Antibody side chains at a charged site on a CRS1/YhbY domain

This site posed a mixed chemical problem: leucine, alanine and methionine side chains lay among lysines, arginines and acidic residues. Covering such a surface buries nonpolar area, but it also strips water from polar groups, which then need new partners. The target belonged to the CRS1/YhbY domain superfamily, and the binder was an antibody Fv. All structures and outcomes here were computed, with none checked by experiment.

Target sequence: MNLLSSKEKAELRGAAQRLKPAIHIGKNGLGEPVVLEIRKAFERDELIKIDFKAERPEIESMSLEIERKTQSQCVGGVGKKRSFHRKMPEPLAEG

Starting Fv: VH: QITLKESGPTLVKPTQTLTLTCTVSGFTHPSPKDHWIRQPPGKALEWLGVIWFLGTANYNAAFMSRLTITKDNSKNQVVLTMNNMDPVDTATYYCARLVSPQHDDDYWGQGTLVTVSS VL: DIQMTQSPSSLSASVGDRVTITCKASQDIGNYLAWYQQKPGKAPKLLIYDASKRHTGVPDRFSGSGYGTDFTFTISSLQPEDIATYFCQQDFALPLTFGQGTKLEIK

Predicted complex (target, then binder):
């Protein structure tokens, strides 16, 4: 796992600023279907914005769980939105 | 408005290395990713690769051994380098930003025709 | 790699006609399918994404449908400015792949 530097996180936050959320987490929180949805989103993009219907302490708790369950890193966000980065897997090269 | 423009040589000899630069202007934010795509005359488009925001790239396996994509966010430039060019590589080369679930941007450069002949 | 097969390869129609083009994927791609218009000497222009969603500014006469492997693109009433090559593109997996195109002409 390659940890992002503070500079890299800041750059990714800038890149995420005008993105629309890919995932909306409702009042039922972070369940297994939502985790699978996030994993599917990372199959197509390295940087995913998530909108939370929750208060800050719960957003922070869910963000840590998202990082563990999706092998991603939270790069921050504004208000009730957070963005997560994961390096895209490279297709297997078959000779 | 966002504009992408490819620049580089239009004539290359076999075995030479092609370098194309995509310059992005008129944007209000950095792009999360950019693609290189080519179109041989009269044929379907071929995806060459993508470069992600932090400079990681993914390549089409068919070209991976001779293809490098890099970027310089401070210059808003994406560079394609393709080694050992062959006449079958004659094509119009495009840089592009493609739509995704998180944004509806779809921008293509005008394209540049690269001819590979001796 | 996912192959995209378009039909027909060329098509001639009159102004006002309904035009239909099909695209078949070599595997299930869900709704991750786009349709592009390309005029001679120009870059492709996105018309439809996610199989059925019109991109911003695209006229209502352009539509798409399908899911899985079989997709259809329709121009409900052909206009003179619609002369172009049309092609599909899958966005399900890398490498991104494209149909070979359908050249549309006016009779």
């Amino acid at each position: 796992m390659n940890l992002l530097s503070s500079k890299e996180k800041a750059e990714l936050r800038g890149a995420a600023q005008r993105l629309k959320p890919a995932i909306h987490i409702g009042k039922n929180g972070l369940g297994e279907p939502v985790v699978l949805e996030i994993r599917k989103a990372f199959e197509r993009d390295e940087l995913i914005k998530i909108d939370f219907k929750a208060e800050r302490p719960e957003i922070e708790s869910m963000s840590l769980e998202i990082e563990r369950k999706t092998q991603s890193q939270c790069v921050g966000g504004v208000g009730k939105k957070r963005s997560f980065h994961r390096k895209m897997p490279e297709p297997l090269a078959e000779g | 408005q966002i504009t992408l423009k490819e620049s580089g040589p239009t004539l290359v000899k076999p075995t030479q290395t092609l370098t194309l630069t995509c310059t992005v202007s008129g944007f209000t934010h950095p792009s999360p990713k950019d693609h290189w795509i080519r179109q041989p005359p009269g044929k379907a488009l071929e995806w060459l690769g993508v470069i992600w925001f932090l400079g990681t790239a993914n390549y089409n396996a068919a070209f991976m051994s001779r293809l490098t994509i890099t970027k310089d966010n401070s210059k808003n430039q994406v560079v394609l380098t393709m080694n050992n060019m062959d006449p079958v590589d004659t094509a119009t080369y495009y840089c592009a930003r493609l739509v995704s679930p998180q944004h509806d941007d779809d921008y293509w450069g005008q394209g540049t025709l690269v001819t590979v002949s001796s | 790699d996912i192959q995209m097969t378009q039909s027909p390869s060329s098509l001639s129609a009159s102004v006002g006609d309904r035009v239909t083009i099909t695209c078949k994927a070599s595997q299930d791609i869900g709704n991750y399918l786009a349709w592009y218009q390309q005029k001679p000497g120009k870059a492709p222009k996105l018309l439809i994404y996610d199989a059925s969603k019109r991109h911003t500014g695209v006229p209502d006469r352009f539509s798409g449908s399908g899911y899985g492997t079989d997709f259809t693109f329709t121009i409900s009433s052909l206009q003179p400015e619609d002369i172009a090559t049309y092609f599909c593109q899958q966005d399900f997996a890398l490498p991104l792949t494209f149909g070979q195109g359908t050249k549309l002409e006016i009779k």

Antibody residues are marked heavy or light, and all others belong to the target. Numbering runs sequentially along each chain, without an antibody numbering scheme. Each trial was built on and compared with the incumbent, the best design up to that point.

1. Predicted binding after heavy N58T and light F92D was stronger. Light Phe92 had lacked a steady partner, whereas the aspartate in CDR-L3 formed a salt bridge with Lys40. Heavy Asn58 had skimmed the loop from Met88 to Pro91, and the threonine grazed only Met88. Elsewhere, heavy Asp104 paired with Lys20, while heavy Asp105 lost its bridge to Arg18. Neither mutation could be credited alone, and both were carried forward.

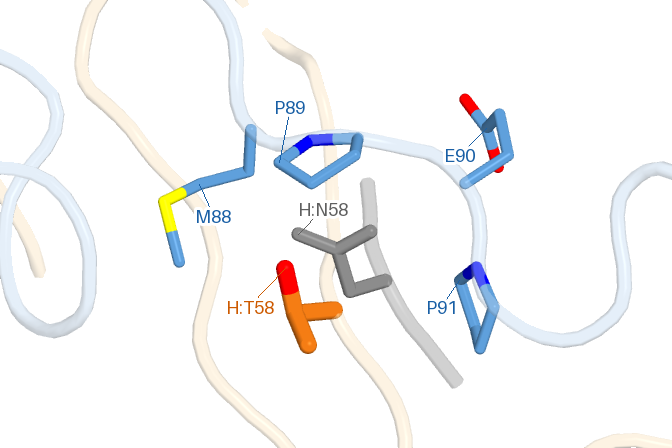
Heavy N58T, with the old side chain in gray, the new one in orange, and target Met88, Pro89, Glu90 and Pro91 in blue. Throughout, dashed lines are the polar contacts of just the one model drawn; a bond that most other predictions lack is treated as absent in the text.

2. When heavy H29S and heavy Q102K went in, predicted affinity fell sharply. Heavy His29 had rested against Arg18. Heavy Gln102, in CDR-H3, had nestled among Leu19, Ala22 and Ile48 and hydrogen-bonded to the backbones of Lys20, Leu47 and Lys49. Lysine cannot both donate and accept hydrogen bonds as an amide does, which may have mattered, but the variant could not be placed reliably on the target.

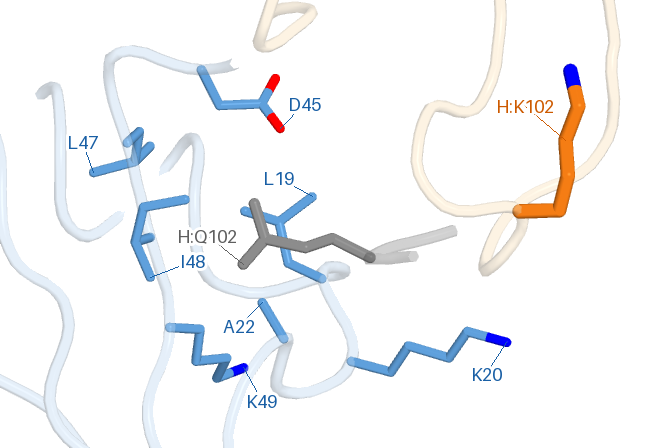
Heavy Q102K laid onto the earlier design's pose, near target Leu19, Lys20, Ala22 and Leu47 to Lys49.

3. Under heavy H29F and light Y32F, modelled affinity went down. Heavy Phe29 gave up the histidine's packing on Arg18 and only brushed Gly14 and Gln17. Light Phe32 stayed against Arg44 but lacked the tyrosine's hydrogen bond to it. Either mutation could have been responsible.

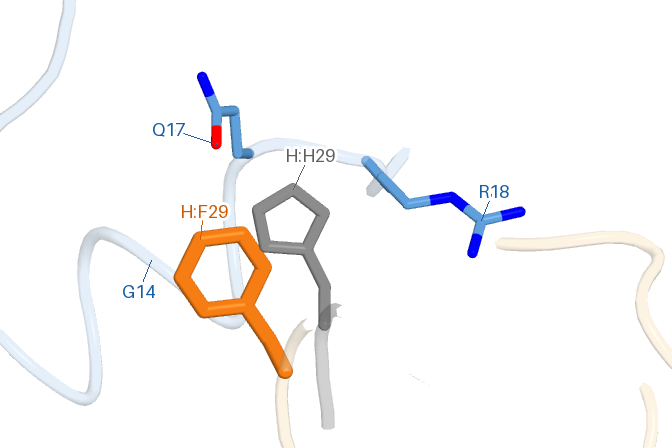
Heavy H29F with target Gly14, Gln17 and Arg18.

4. Applied together, heavy W52K and heavy T58I were predicted to be highly detrimental. In CDR-H2, heavy Trp52 had spread across Asp45, Glu46 and Met88, whereas the lysine engaged only Glu46, with a salt bridge. Heavy Ile58 merely grazed Pro91. An ion pair was probably a poor substitute for a broad ring, though the lysine was not tried alone.

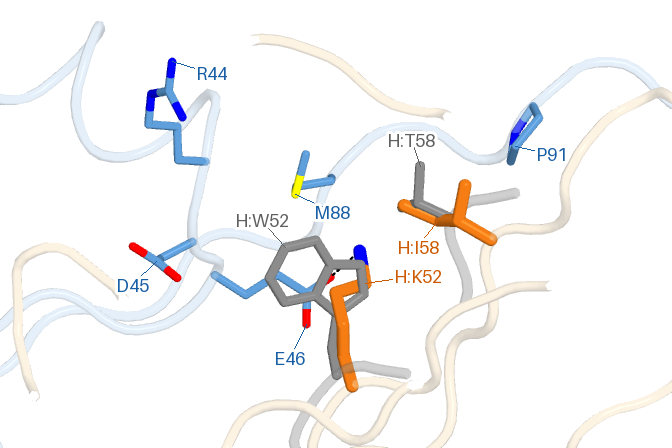
Heavy W52K and T58I with target Asp45, Glu46, Met88 and Pro91.

5. The prediction for heavy P32Y with heavy L54N was a large setback. Heavy Tyr32 packed against Ala15, where the proline had lightly touched Leu19 and Leu47. Heavy Asn54 met Lys87, abandoning the leucine's contacts with Glu8 and Leu12, and the antibody shifted on the target. Added bulk in CDR-H1 and lost nonpolar cover on the helix were both plausible causes.

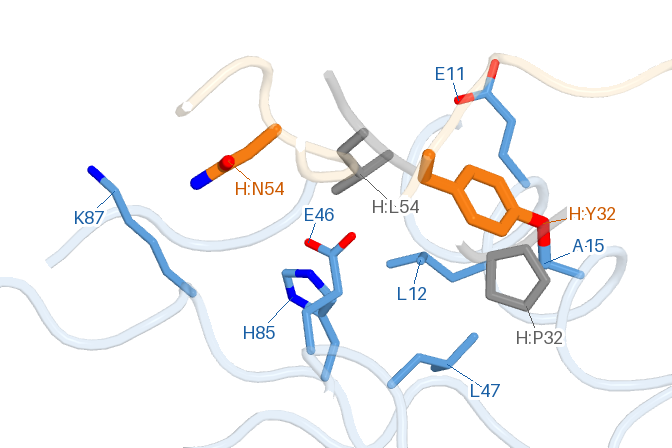
Heavy L54N and P32Y with target Leu12, Ala15, Leu47 and Lys87.

6. Computed binding after light Y32F alone was weaker. The CDR-L1 ring still lay against Arg44, but removing the hydroxyl removed its hydrogen bond. That was the visible difference, though not necessarily the cause. This mutation could have accounted for the decline in trial 3.

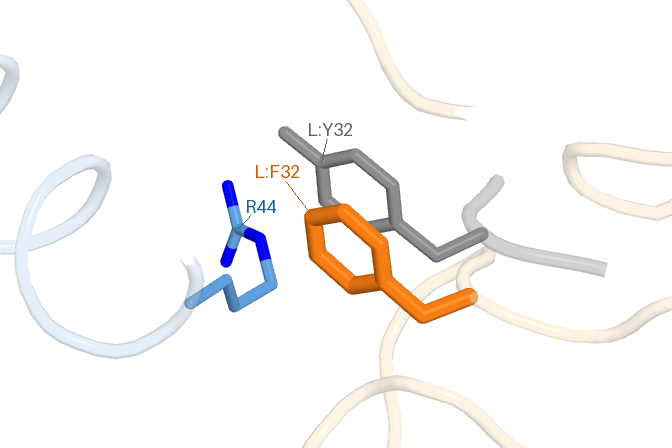
Light Y32F beside target Arg44.

7. With heavy K33H and heavy F53I in the binder, expected affinity fell. Heavy Lys33 had formed a salt bridge with Asp45, which the shorter, mostly neutral histidine hardly reached. Heavy Phe53 had covered Glu11, Leu12 and Ala15, and the isoleucine kept only Leu12. Charge pairing and helix packing were thus reduced together.

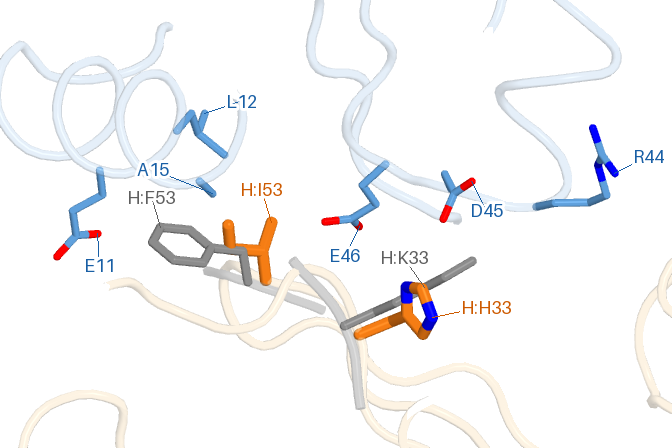
Heavy F53I and K33H with target Glu11, Leu12, Ala15 and Asp45.

8. Under heavy W52Y and light Y32E, predicted affinity held about steady, and the incumbent stayed. Heavy Tyr52 retained Glu46 and Met88 but not Asp45, while light Glu32 made no lasting contact. Unless the mutations offset each other, the hydrogen bond to Arg44 was dispensable, so the contacts did not explain why phenylalanine had fared worse in trial 6.

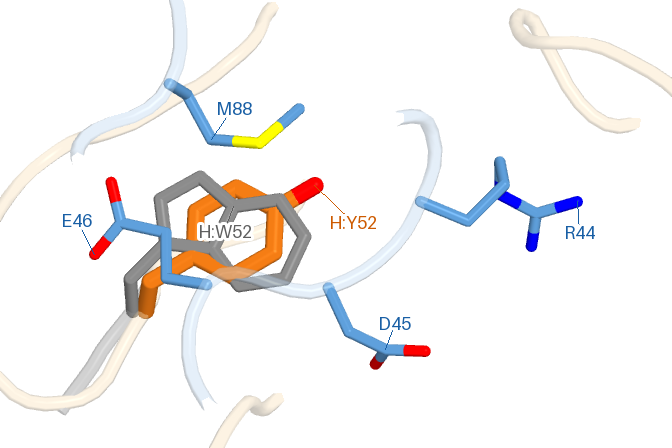
Heavy W52Y with target Arg44, Asp45, Glu46 and Met88.

9. Applied alone, heavy F53I was predicted to be roughly neutral and was not kept. The isoleucine packed against Leu12 and Ala15, and Glu11 found a hydrogen bond with framework residue heavy Asn73. The helix apparently did not need an aromatic partner here, which pointed to heavy K33H, or the combination, as the trouble in trial 7.

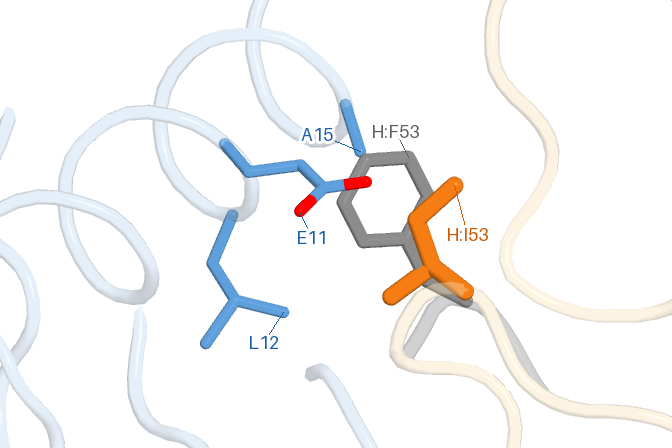
Heavy F53I with target Glu11, Leu12 and Ala15.

10. The computed verdict on light D92T was a neutral change, so the aspartate remained. Threonine lost the salt bridge to Lys40 and only skimmed Arg44. That bridge therefore seemed to be worth little, perhaps because water competes well for such charges, and it became a doubtful explanation for trial 1.

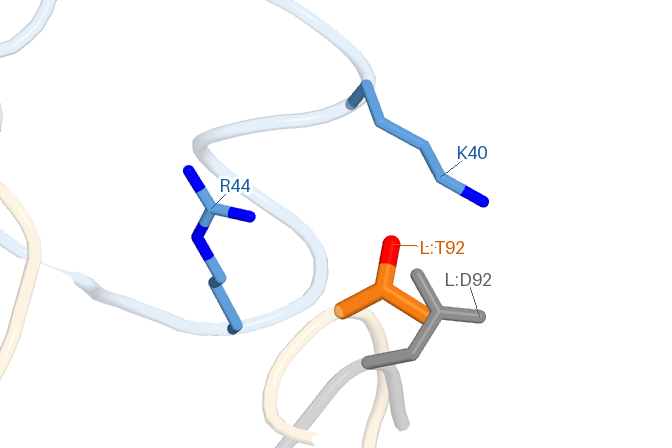
Light D92T with target Lys40 and Arg44.

11. Modelled binding after heavy W52N and heavy T56N was much weaker. No dependable arrangement of the complex emerged, leaving the new contacts unknown. Heavy Thr56 had only brushed Glu46 and Lys87, so losing the tryptophan's cover over Asp45, Glu46 and Met88 was the likelier cause.

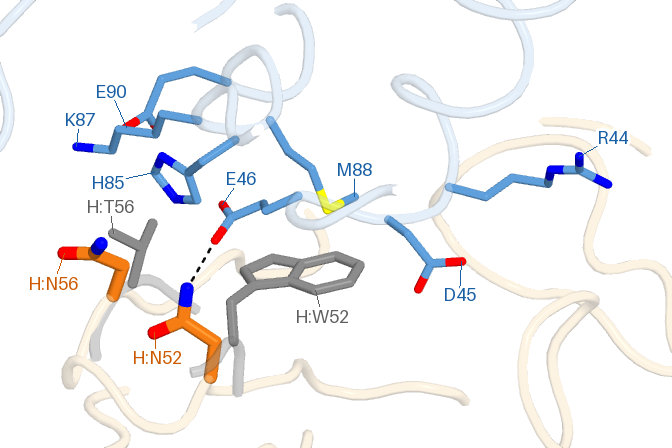
Heavy W52N and T56N with target Asp45, Glu46, Lys87 and Met88.

12. When heavy Q102Y was introduced, predicted affinity dropped steeply. The main-chain hydrogen bond with Lys20 survived, and the ring lay against Ala22, Ala41, Arg44 and Asp45, hydrogen-bonding to Arg44. Gone were the glutamine's packing on Leu19 and Ile48 and its bonds to the Leu47 and Lys49 backbone. The new contacts apparently could not replace an amide fitted to that strand.

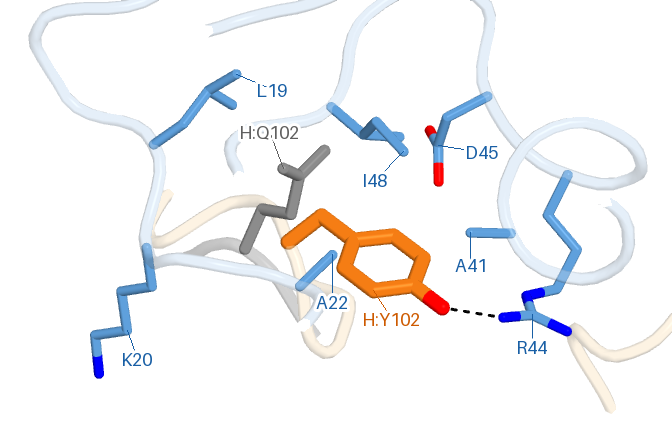
Heavy Q102Y with target Leu19, Lys20, Ala22, Arg44 and Ile48.

13. Under heavy H103I, computed affinity went up. The CDR-H3 histidine had hovered at the edge of Leu19 and Lys20, whereas isoleucine settled against Leu19, plausibly a better match of nonpolar surfaces. Heavy Asp104 also gained packing on Lys20, and light Asp92 a backbone hydrogen bond with Arg44. This variant became the incumbent.

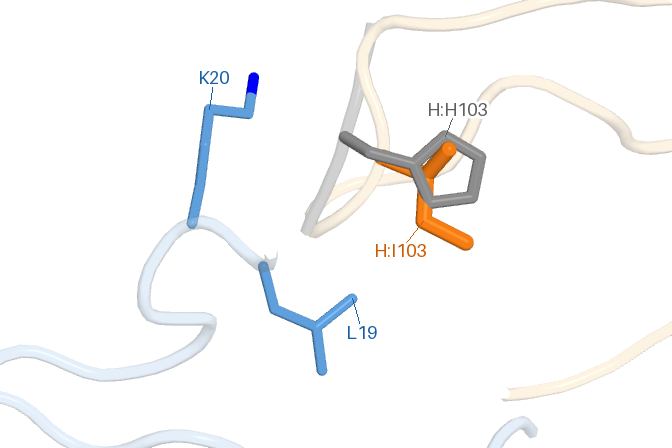
Heavy H103I with target Leu19 and Lys20.

14. Applied to that incumbent, heavy F53V and light D91Y were predicted to be beneficial, and both were kept. Valine covered Glu11, Leu12 and Ala15 as phenylalanine had, and light Tyr91 grazed Arg44 as the aspartate had. Heavy His29 traded Arg18 for a hydrogen bond to Gln17, heavy Pro30 left Ala15 and met Glu11, and heavy Pro101 reached Arg44. The mutated residues' own contacts did not explain the gain, which may have come from this resettling.

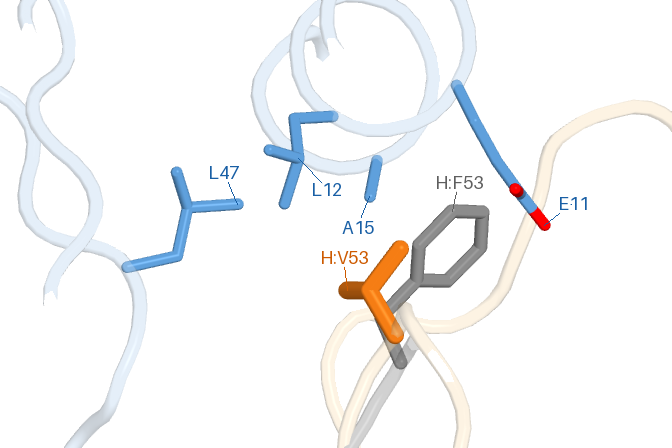
Heavy F53V with target Glu11, Leu12, Ala15 and Leu47.

15. Heavy H29L with heavy W52F amounted to a neutral change in the prediction and was not adopted. Heavy Leu29 replaced the hydrogen bond to Gln17 with packing. Heavy Phe52 preserved the contacts with Asp45, Glu46 and Met88, suggesting that a smaller aromatic face could serve.

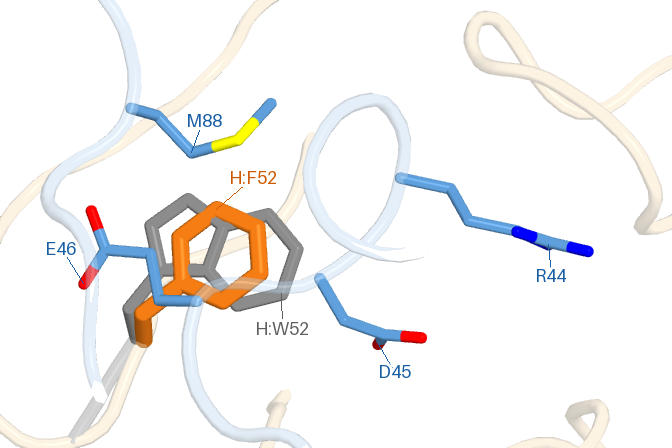
Heavy W52F with target Arg44, Asp45, Glu46 and Met88.

16. Expected binding after heavy H29E was about the same, and the histidine stayed. Glutamate lost the hydrogen bond to Gln17 and made only glancing contact with Gly14, Gln17 and Arg18. This position appeared to contribute little, even with an opposite charge nearby.

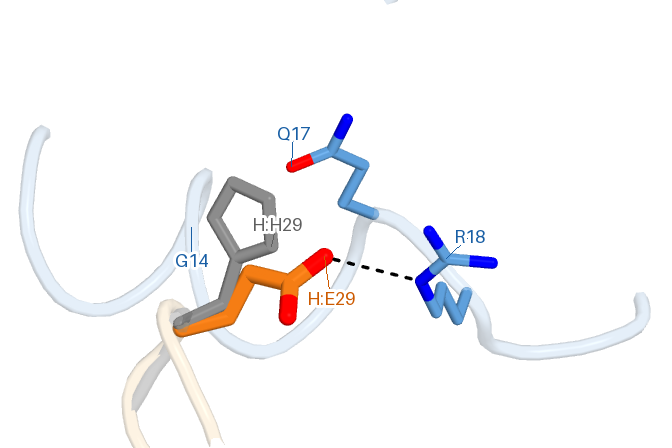
Heavy H29E with target Gly14, Gln17 and Arg18.

17. When heavy P101T went in, modelled affinity held, leaving the incumbent in place. Threonine leaned on Arg44 as proline had, so this part of CDR-H3 seemed not to depend on proline's rigid ring.

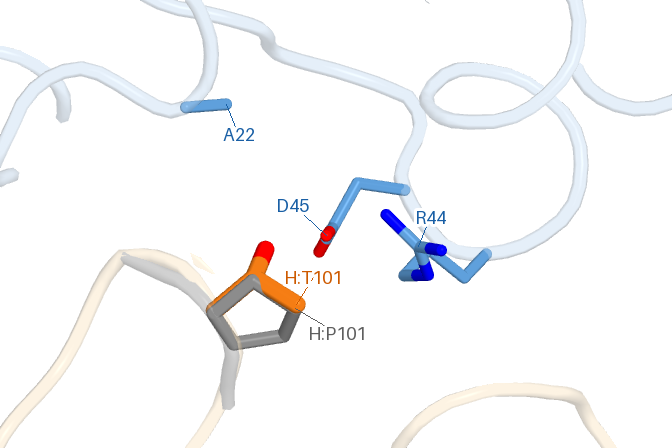
Heavy P101T with target Ala22, Arg44 and Asp45.

18. Under heavy W52Y and heavy Q102K, predicted affinity went far down. Heavy Tyr52 again kept Glu46 and Met88 but lost Asp45. Heavy Lys102 retained the main-chain bond to Lys20 and packed on Lys20 and Ala22, but lost Leu19 and the strand from Leu47 to Lys49. Since the tyrosine had been tolerated in trial 8, the lysine was the stronger suspect.

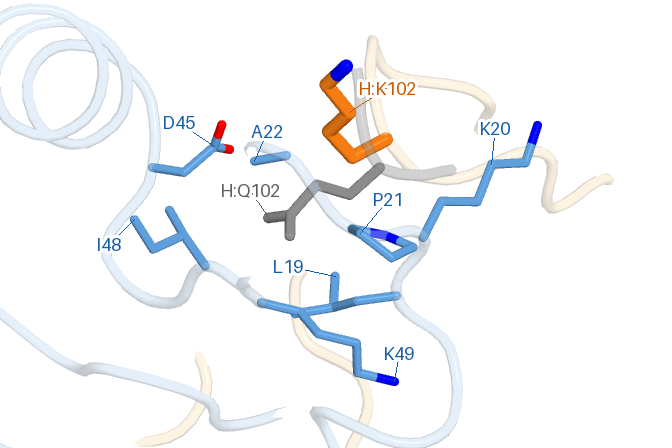
Heavy Q102K with target Leu19, Lys20, Ala22, Ile48 and Lys49.

The best design overall came from trial 14 and carried heavy F53V, N58T and H103I with light D91Y and F92D. It was predicted to bind far better than the start, with a confidently modelled interface.

Final Fv: VH: QITLKESGPTLVKPTQTLTLTCTVSGFTHPSPKDHWIRQPPGKALEWLGVIWVLGTATYNAAFMSRLTITKDNSKNQVVLTMNNMDPVDTATYYCARLVSPQIDDDYWGQGTLVTVSS VL: DIQMTQSPSSLSASVGDRVTITCKASQDIGNYLAWYQQKPGKAPKLLIYDASKRHTGVPDRFSGSGYGTDFTFTISSLQPEDIATYFCQQYDALPLTFGQGTKLEIK

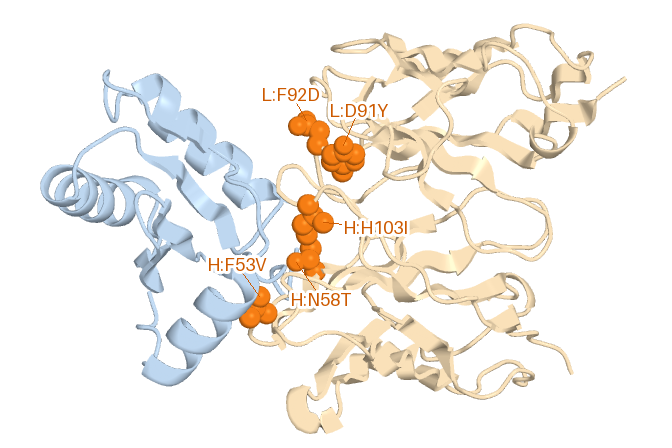
The whole final complex, with the target in pale blue, the binder in pale orange and side chains that differ from the start as orange spheres.

Most clearly, the predictions favored glutamine at heavy 102, where an amide could bond to the target's strand backbone. They also favored an aromatic ring at heavy 52 over Glu46 and Met88, isoleucine at heavy 103 against Leu19, and a nonpolar residue at heavy 53, where valine sufficed. Paired mutations gave less direct support to keeping heavy Lys33 opposite Asp45, along with heavy Pro32 and Leu54. Heavy 29, heavy 101 and light 92 tolerated some change.

The choices to avoid were tyrosine at heavy 102, phenylalanine at light 32 and, judging from pairs, lysine at heavy 102 and lysine or asparagine at heavy 52. Despite the site's many charges, the predictions favored fitted packing and hydrogen bonds to the target's backbone more consistently than extra salt bridges.